User: The target is a rhodanese-like domain-containing protein from Gammaproteobacteria, possibly a single domain of it.

Target sequence: MQEKTPLEIKEMMASNPILKIVDVREQWEFDKCHIANSKHIPMGKIPDSIDYFEGSSEYVIVCHHGIRSRTVALYLEQNGVNNLYNLTGGLEKWSDDVDPDMEKYR

Starting antibody Fv: VH: QVQLQQPGTELVNPGASLKMSCKTSGYTFTRYSMHWVKQTPGQGLEWIGAIYPLDRETSYSQKFKGKATLTTDTSSSTAYMQLSSLTSEDSAVYYCARGFFLALDYWGQGTSVTVSS VL: QIVLTQSPSSLAVSVGEKVTLSCKSSQSLLYSEYANKYRAWYQQKSGRSPKLLLHWVSYRFSGVPDRFTGSGSGTDFTLTISSVKAEDLAVYYCQQRNFELATFGGGTKLEIK

Here is the predicted structure of the unmutated complex.
Amino acid sequence: MQEKTPLEIKEMMASNPILKIVDVREQWEFDKCHIANSKHIPMGKIPDSIDYFEGSSEYVIVCHHGIRSRTVALYLEQNGVNNLYNLTGGLEKWSDDVDPDMEKYR
Amino acid sequence: QVQLQQPGTELVNPGASLKMSCKTSGYTFTRYSMHWVKQTPGQGLEWIGAIYPLDRETSYSQKFKGKATLTTDTSSSTAYMQLSSLTSEDSAVYYCARGFFLALDYWGQGTSVTVSS
Amino acid sequence: QIVLTQSPSSLAVSVGEKVTLSCKSSQSLLYSEYANKYRAWYQQKSGRSPKLLLHWVSYRFSGVPDRFTGSGSGTDFTLTISSVKAEDLAVYYCQQRNFELATFGGGTKLEIK
Repeated sequence: MQEKTPLEIKEMMASNPILKIVDVREQWEFDKCHIANSKHIPMGKIPDSIDYFEGSSEYVIVCHHGIRSRTVALYLEQNGVNNLYNLTGGLEKWSDDVDPDMEKYR
Repeated sequence: QVQLQQPGTELVNPGASLKMSCKTSGYTFTRYSMHWVKQTPGQGLEWIGAIYPLDRETSYSQKFKGKATLTTDTSSSTAYMQLSSLTSEDSAVYYCARGFFLALDYWGQGTSVTVSS
Repeated sequence: QIVLTQSPSSLAVSVGEKVTLSCKSSQSLLYSEYANKYRAWYQQKSGRSPKLLLHWVSYRFSGVPDRFTGSGSGTDFTLTISSVKAEDLAVYYCQQRNFELATFGGGTKLEIK
């Protein structure tokens, strides 16, 4: 699993057609804002969702500050999932560096 | 093999501060949170707080805000907890424990702190 | 503040008996439909550090014998030992956690007759 900055992930989204964004925040957080075309799998559902990651895609795990998503990525890696990235700084940093129009919350 | 090494005992004077260590090996230090837990005889386990080394984020139990300060040294893969203004009520065993997916999977052997009267 | 109440505070049983330890939280974590699944159990033998037994309510940690099982929902959670062995003499702690905070129960001391 690799840490990637918002600008690095933005570049990867433009060049990697098999890159998928997985948002592990709560439903209310996802409804408030999210990266377009993100798959929403709340952190607490991840243990029951390993099958989603069995493909040949590459996955960016995302949360608000990059901490919950790192925990999820490590869990997935220990369960045999490869090709994982963590969005460093989460959507808070994403809204600062990539999408200034994204609605911010606490 | 994951290991968390703590000093066995610390004897300190009332009113002093104490900084105790938790030296880690066998895993990537910055990937995991580090937690600290107090155990007094007969009172069980109390969660003190956690630190996330890569993000430099901390979280504290309300009871320990102002009492405990958590830091890390990533170059030596070591976590630290400083306790301030020590009293006899701070005499306890203090554990460090690694966070993994909302559980504490590996624990240090504990540091027994005695605050002399 | 979430308070975890474990019962009984202590019990003594014979080898081979089934035991059930209770952990009740003072309130449900209703902000997430999965928050009530962030429950763990720890075993602490005298003079030793705690060891993780179960996490996410019922998932056994690596190397934990299958006689240890967990269940529960809402505010009520249990640890069951289906056939107690002499080596199970310990204090058992439940834990409830969200990502920012954690709370332990007061513990249950299991003694072997």

Where is the site?

Advisor: It is mostly helical, with nonpolar Met43, Ile67, Leu74 and Tyr75 alongside charged Glu26, Asp48, Arg70 and Glu77. Target residues carry no prefix, H: and L: mark the antibody's heavy and light chains, and numbering is sequential along each chain. All structures and binding effects here are predictions, not measurements.

User: Each round mutates the incumbent, the best design so far. First is L:Y34S in CDR-L1, where the tyrosine lies against Gly44 and Lys45. Does it retain, exceed or fall short of the starting design's binding?

Advisor: It falls far short in the prediction, and no reliable bound arrangement emerges. Serine is probably too small to cover the surface that glycine leaves exposed.

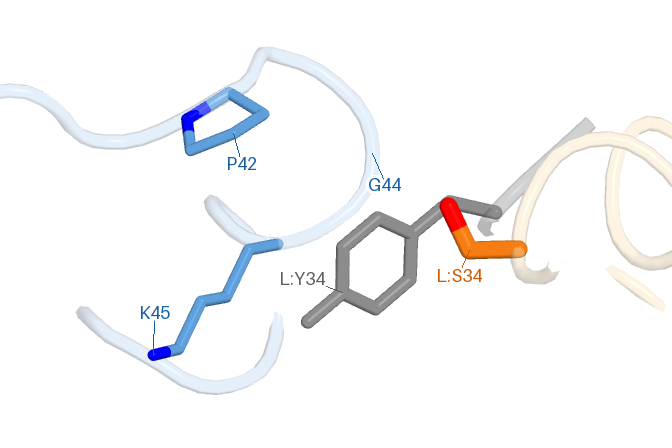
L:Y34S overlaid on the earlier pose near Pro42, Gly44 and Lys45, with the old side chain gray, the new one orange and target residues blue. Dashes in these pictures mark polar contacts in a single prediction; the text counts only contacts that most of the models share.

User: In CDR-H2, H:Glu57 touches Ile67. Does H:E57K improve complementarity?

Advisor: Yes, predicted binding improves, and this becomes the incumbent. Lysine touches the same Ile67, so the contacts leave the gain unexplained, though the charge reversal might act at longer range.

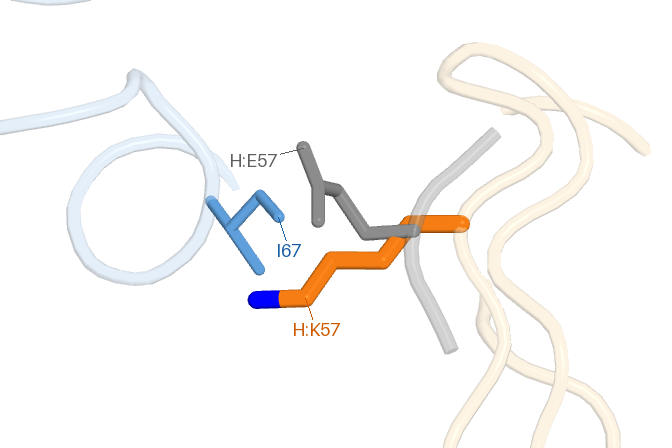
H:E57K beside Ile67.

User: L:Tyr59 in CDR-L2 rests on Pro47 and hydrogen-bonds to Asp48. Is binding worse or better with L:Y59R?

Advisor: Better, as modelled, so the mutation stays. Arginine forms a salt bridge with Asp48 and a hydrogen bond to Tyr75. A positive partner probably suits the aspartate better than a neutral hydroxyl does.

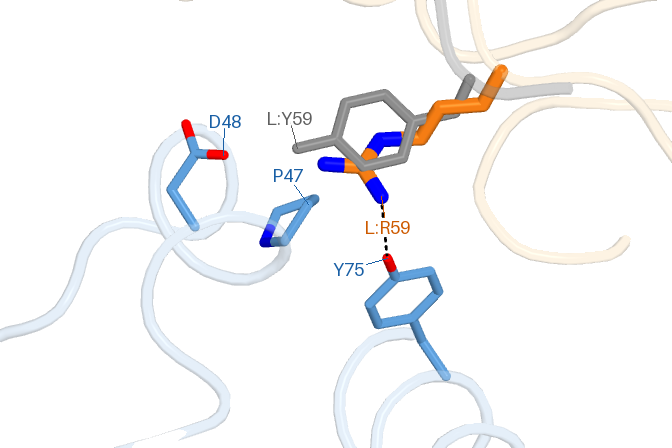
L:Y59R with Pro47, Asp48 and Tyr75.

User: H:L54R replaces a CDR-H2 leucine that contacts Glu3 and Arg70. Does it match, beat or trail the incumbent?

Advisor: It is predicted to trail badly and is dropped. Repulsion from Arg70 is conceivable, but without a dependable model of the complex the cause is uncertain.

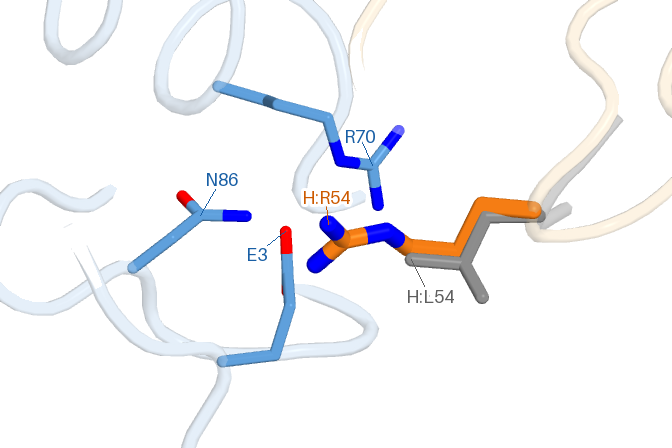
H:L54R overlaid on the earlier pose near Glu3, Arg70 and Asn86.

User: H:Phe100 in CDR-H3 nestles against Leu74, Tyr75 and Gln78. Does H:F100H improve the fit?

Advisor: No, computed binding worsens sharply. The histidine and H:Tyr32 both hydrogen-bond to Gln78, but the packing on Leu74 and Tyr75 disappears. The new polar bonds apparently cannot replace a hydrophobic ring on this helix, so phenylalanine stays.

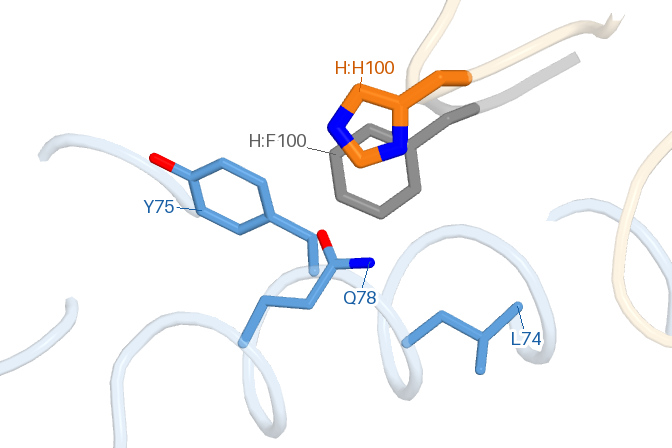
H:F100H with Leu74, Tyr75 and Gln78.

User: L:Phe99 in CDR-L3 touches Met43, Ile67, Arg68 and Thr71. Is binding worse or better with L:F99Y?

Advisor: Neither; the prediction is about level, and the incumbent stands. Tyrosine keeps Met43 and Arg68 and hydrogen-bonds to Glu26, but loses Ile67 and Thr71. Elsewhere, the H:Phe101 backbone bonds to Thr71 and L:Tyr38 gains packing on Gly44. The gains and losses may cancel.

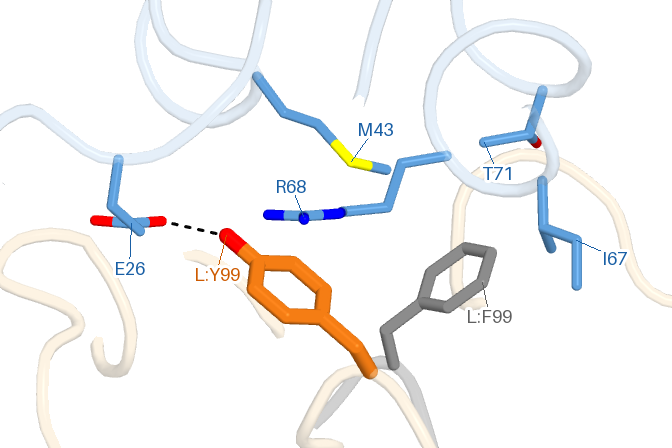
L:F99Y among Glu26, Met43, Ile67, Arg68 and Thr71.

User: L:F99L puts leucine in place of that same ring. Does it retain, exceed or fall short of the incumbent's binding?

Advisor: It roughly retains it in the prediction and is not adopted. Leucine touches only Arg68, suggesting that the ring's other contacts are dispensable.

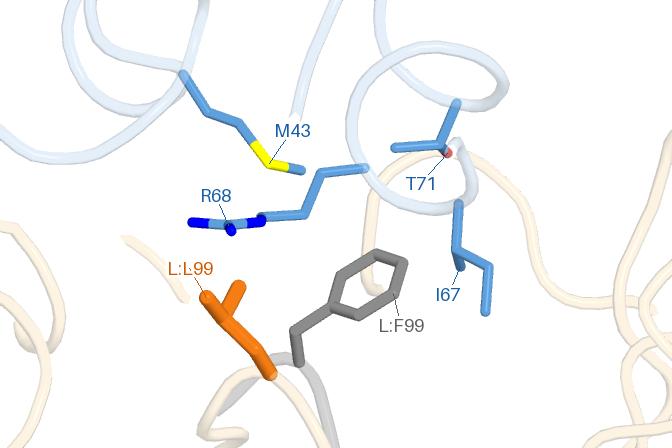
L:F99L near Met43, Ile67, Arg68 and Thr71.

User: In the incumbent, L:Tyr34 covers Pro42, Gly44 and Lys45. Does L:Y34Q improve complementarity?

Advisor: No, modelled binding worsens, and tyrosine remains. Glutamine still reaches Gly44 and Lys45 but misses Pro42. Taken with the serine result, this suggests that a broad, flat ring suits this stretch.

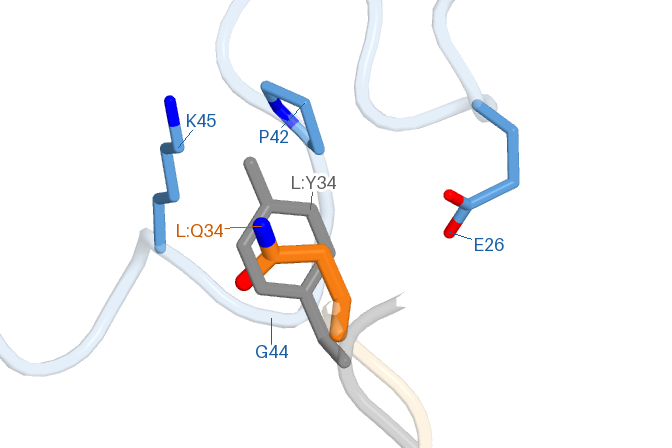
L:Y34Q near Glu26, Pro42, Gly44 and Lys45.

User: H:Y52W and H:D55E come together in CDR-H2. Both original residues touch Ile67, and the aspartate also pairs with Arg70. Is binding worse or better?

Advisor: Better, by prediction, and both are carried forward. Each still touches Ile67, and glutamate preserves the Arg70 salt bridge. A larger ring or a longer acid might fit more snugly, but the partners are unchanged and neither mutation can be credited alone.

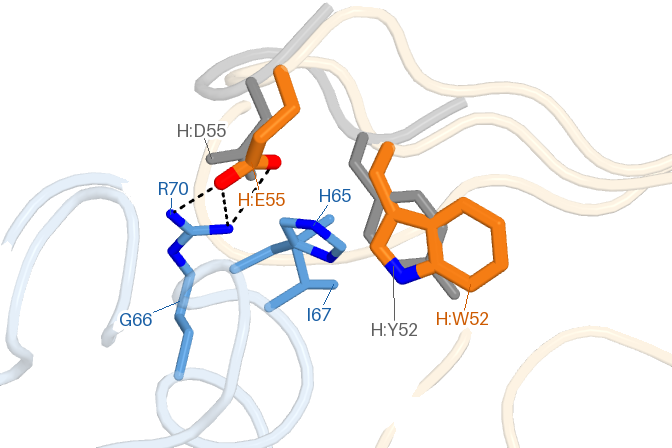
H:Y52W and H:D55E near His65, Gly66, Ile67 and Arg70.

User: L:Tyr38 in CDR-L1 lies on Gly44 and hydrogen-bonds to its backbone. Does L:Y38R match, beat or trail the incumbent?

Advisor: It trails by a wide computed margin and is discarded. Arginine finds a salt bridge with Glu26 but gives up both interactions with Gly44. The close hold on that backbone seems worth more than the charge pair.

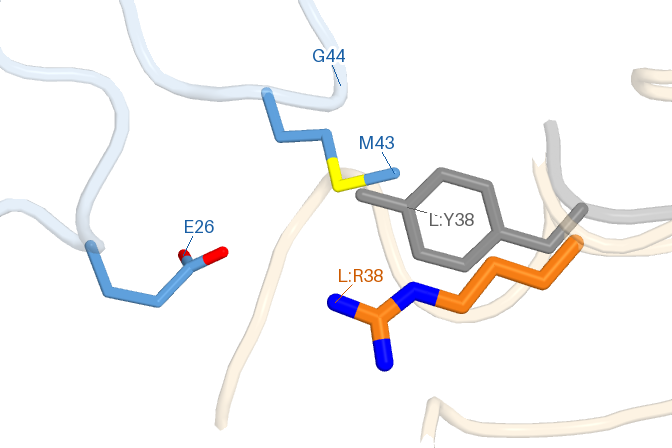
L:Y38R with Glu26, Met43 and Gly44.

User: H:L54R comes up again, on the present incumbent, where the leucine touches Arg70. Does it improve the fit?

Advisor: No, predicted binding is essentially unchanged, so leucine stays. Arginine contacts Glu3 and Arg70, with its positive charge close to that of Arg70. The earlier heavy loss does not recur, perhaps because the neighboring H:Trp52 and H:Glu55 alter its surroundings, but neither round shows a benefit.

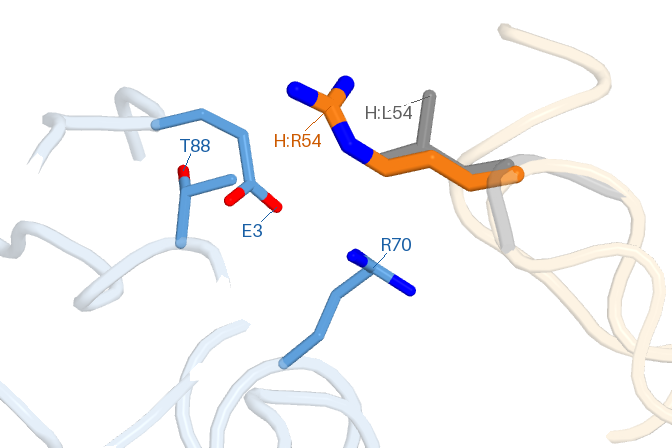
H:L54R near Glu3, Arg70 and Thr88.

User: H:Thr30 in CDR-H1 only grazes Arg70. Is binding worse or better with H:T30W?

Advisor: Neither; it is modelled as about equal and is set aside. Tryptophan reaches Glu3, and L:Trp56 picks up Met43. A large ring against a charged residue at the rim probably adds little.

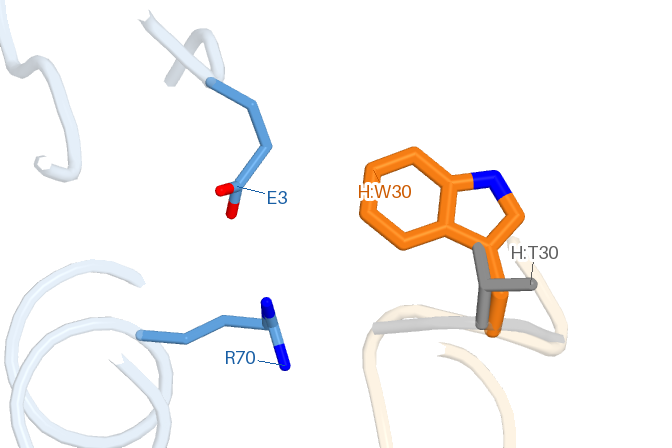
H:T30W near Glu3 and Arg70.

User: L:Phe99 still contacts Met43, Ile67, Arg68 and Thr71. Does L:F99W retain, exceed or fall short of the incumbent's binding?

Advisor: It is expected to retain it, leaving the incumbent in place. Tryptophan keeps those partners except Thr71. With leucine also tolerated, size alone seems to matter little here.

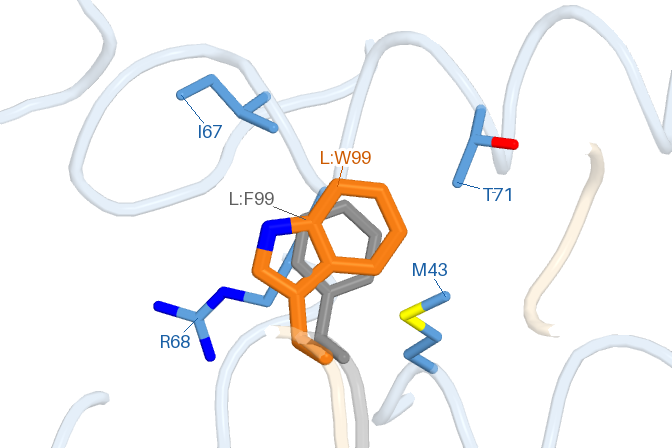
L:F99W with Met43, Ile67, Arg68 and Thr71.

User: L:F99Y now replaces that same phenylalanine, with H:Trp52 and H:Glu55 present. Does complementarity improve?

Advisor: Yes, predicted binding improves, making this the incumbent. Tyrosine again hydrogen-bonds to Glu26 and rests on Met43 and Arg68, while L:Trp56 gains Met43. The hydroxyl may help, but it made the same bond earlier without a gain, so the benefit may depend on the altered CDR-H2 or reflect variation between predictions.

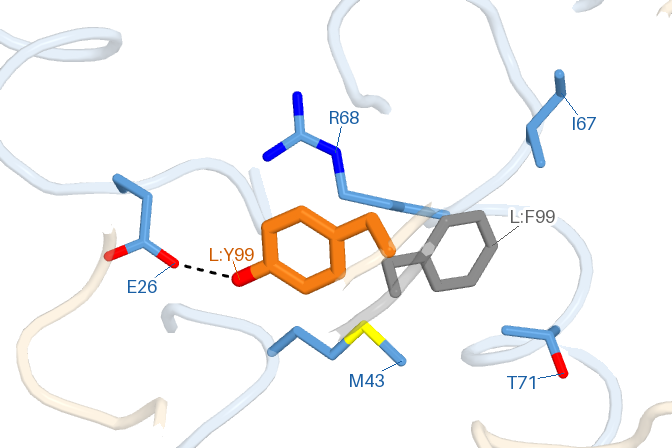
L:F99Y near Glu26, Met43, Ile67, Arg68 and Thr71.

User: H:Y32L and L:S32Y change the first CDR of each chain. H:Tyr32 touches Leu74, and L:Ser32 hydrogen-bonds to Glu26. Is binding worse or better?

Advisor: Worse, as computed, so neither is kept. The leucine still meets Leu74, but the new tyrosine makes no lasting target contact. H:Leu54 also loses Glu3, and the bonds from L:Tyr99 to Glu26 and from the H:Phe101 backbone to Thr71 vanish. Losing both bonds to Glu26 is a plausible cause, though the two mutations' effects cannot be separated.

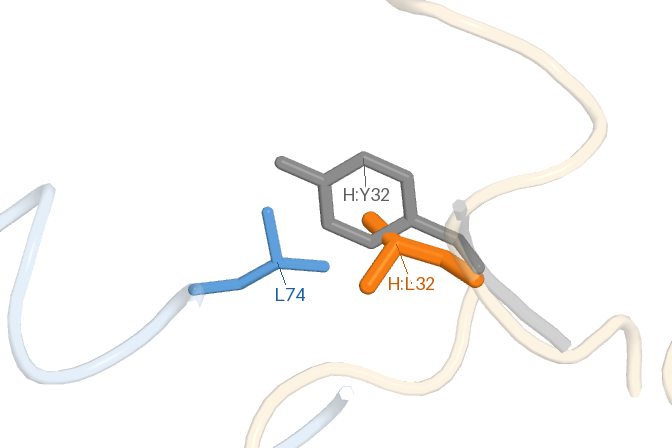
H:Y32L beside Leu74.

User: Which design is best overall?

Advisor: The one carrying H:Y52W, H:D55E, H:E57K, L:Y59R and L:F99Y. It is predicted to bind far better than the start, with a confidently modelled interface.

Final sequence: VH: QVQLQQPGTELVNPGASLKMSCKTSGYTFTRYSMHWVKQTPGQGLEWIGAIWPLERKTSYSQKFKGKATLTTDTSSSTAYMQLSSLTSEDSAVYYCARGFFLALDYWGQGTSVTVSS VL: QIVLTQSPSSLAVSVGEKVTLSCKSSQSLLYSEYANKYRAWYQQKSGRSPKLLLHWVSRRFSGVPDRFTGSGSGTDFTLTISSVKAEDLAVYYCQQRNYELATFGGGTKLEIK

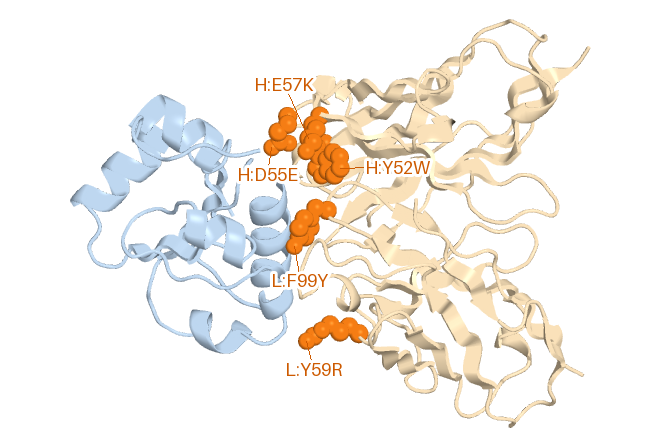
The final complex, with the target pale blue, the binder pale orange and side chains that differ from the start as orange spheres.

User: What does this target want from a binder?

Advisor: The predictions favor aromatic rings over its nonpolar surfaces and exposed backbone: H:Phe100 on Leu74 and Tyr75, L:Tyr34 across Pro42, Gly44 and Lys45, and L:Tyr38 bonded to Gly44. H:Phe101, H:Leu102 and L:Trp56 cover Met43, though none was varied.

Around these, they favor matched charges, with L:Arg59 facing Asp48 and H:Glu55 facing Arg70, the latter adopted together with H:Trp52 on Ile67. The unvaried L:Lys37 and H:Arg31 add salt bridges to Asp48 and Glu77. Lysine is preferred to glutamate at H:57, although it shows no direct contact in the final model. Glu26 appears to suit hydroxyl donors at L:Ser32 and L:Tyr99, though position L:99 also tolerates nonpolar residues of several sizes.

They give no reason to add bulk at H:30 or to put arginine at H:54, next to Arg70. Above all, they argue against trading the rings at L:34, L:38 and H:100 for smaller, more polar or charged side chains, even when a new hydrogen bond or salt bridge results.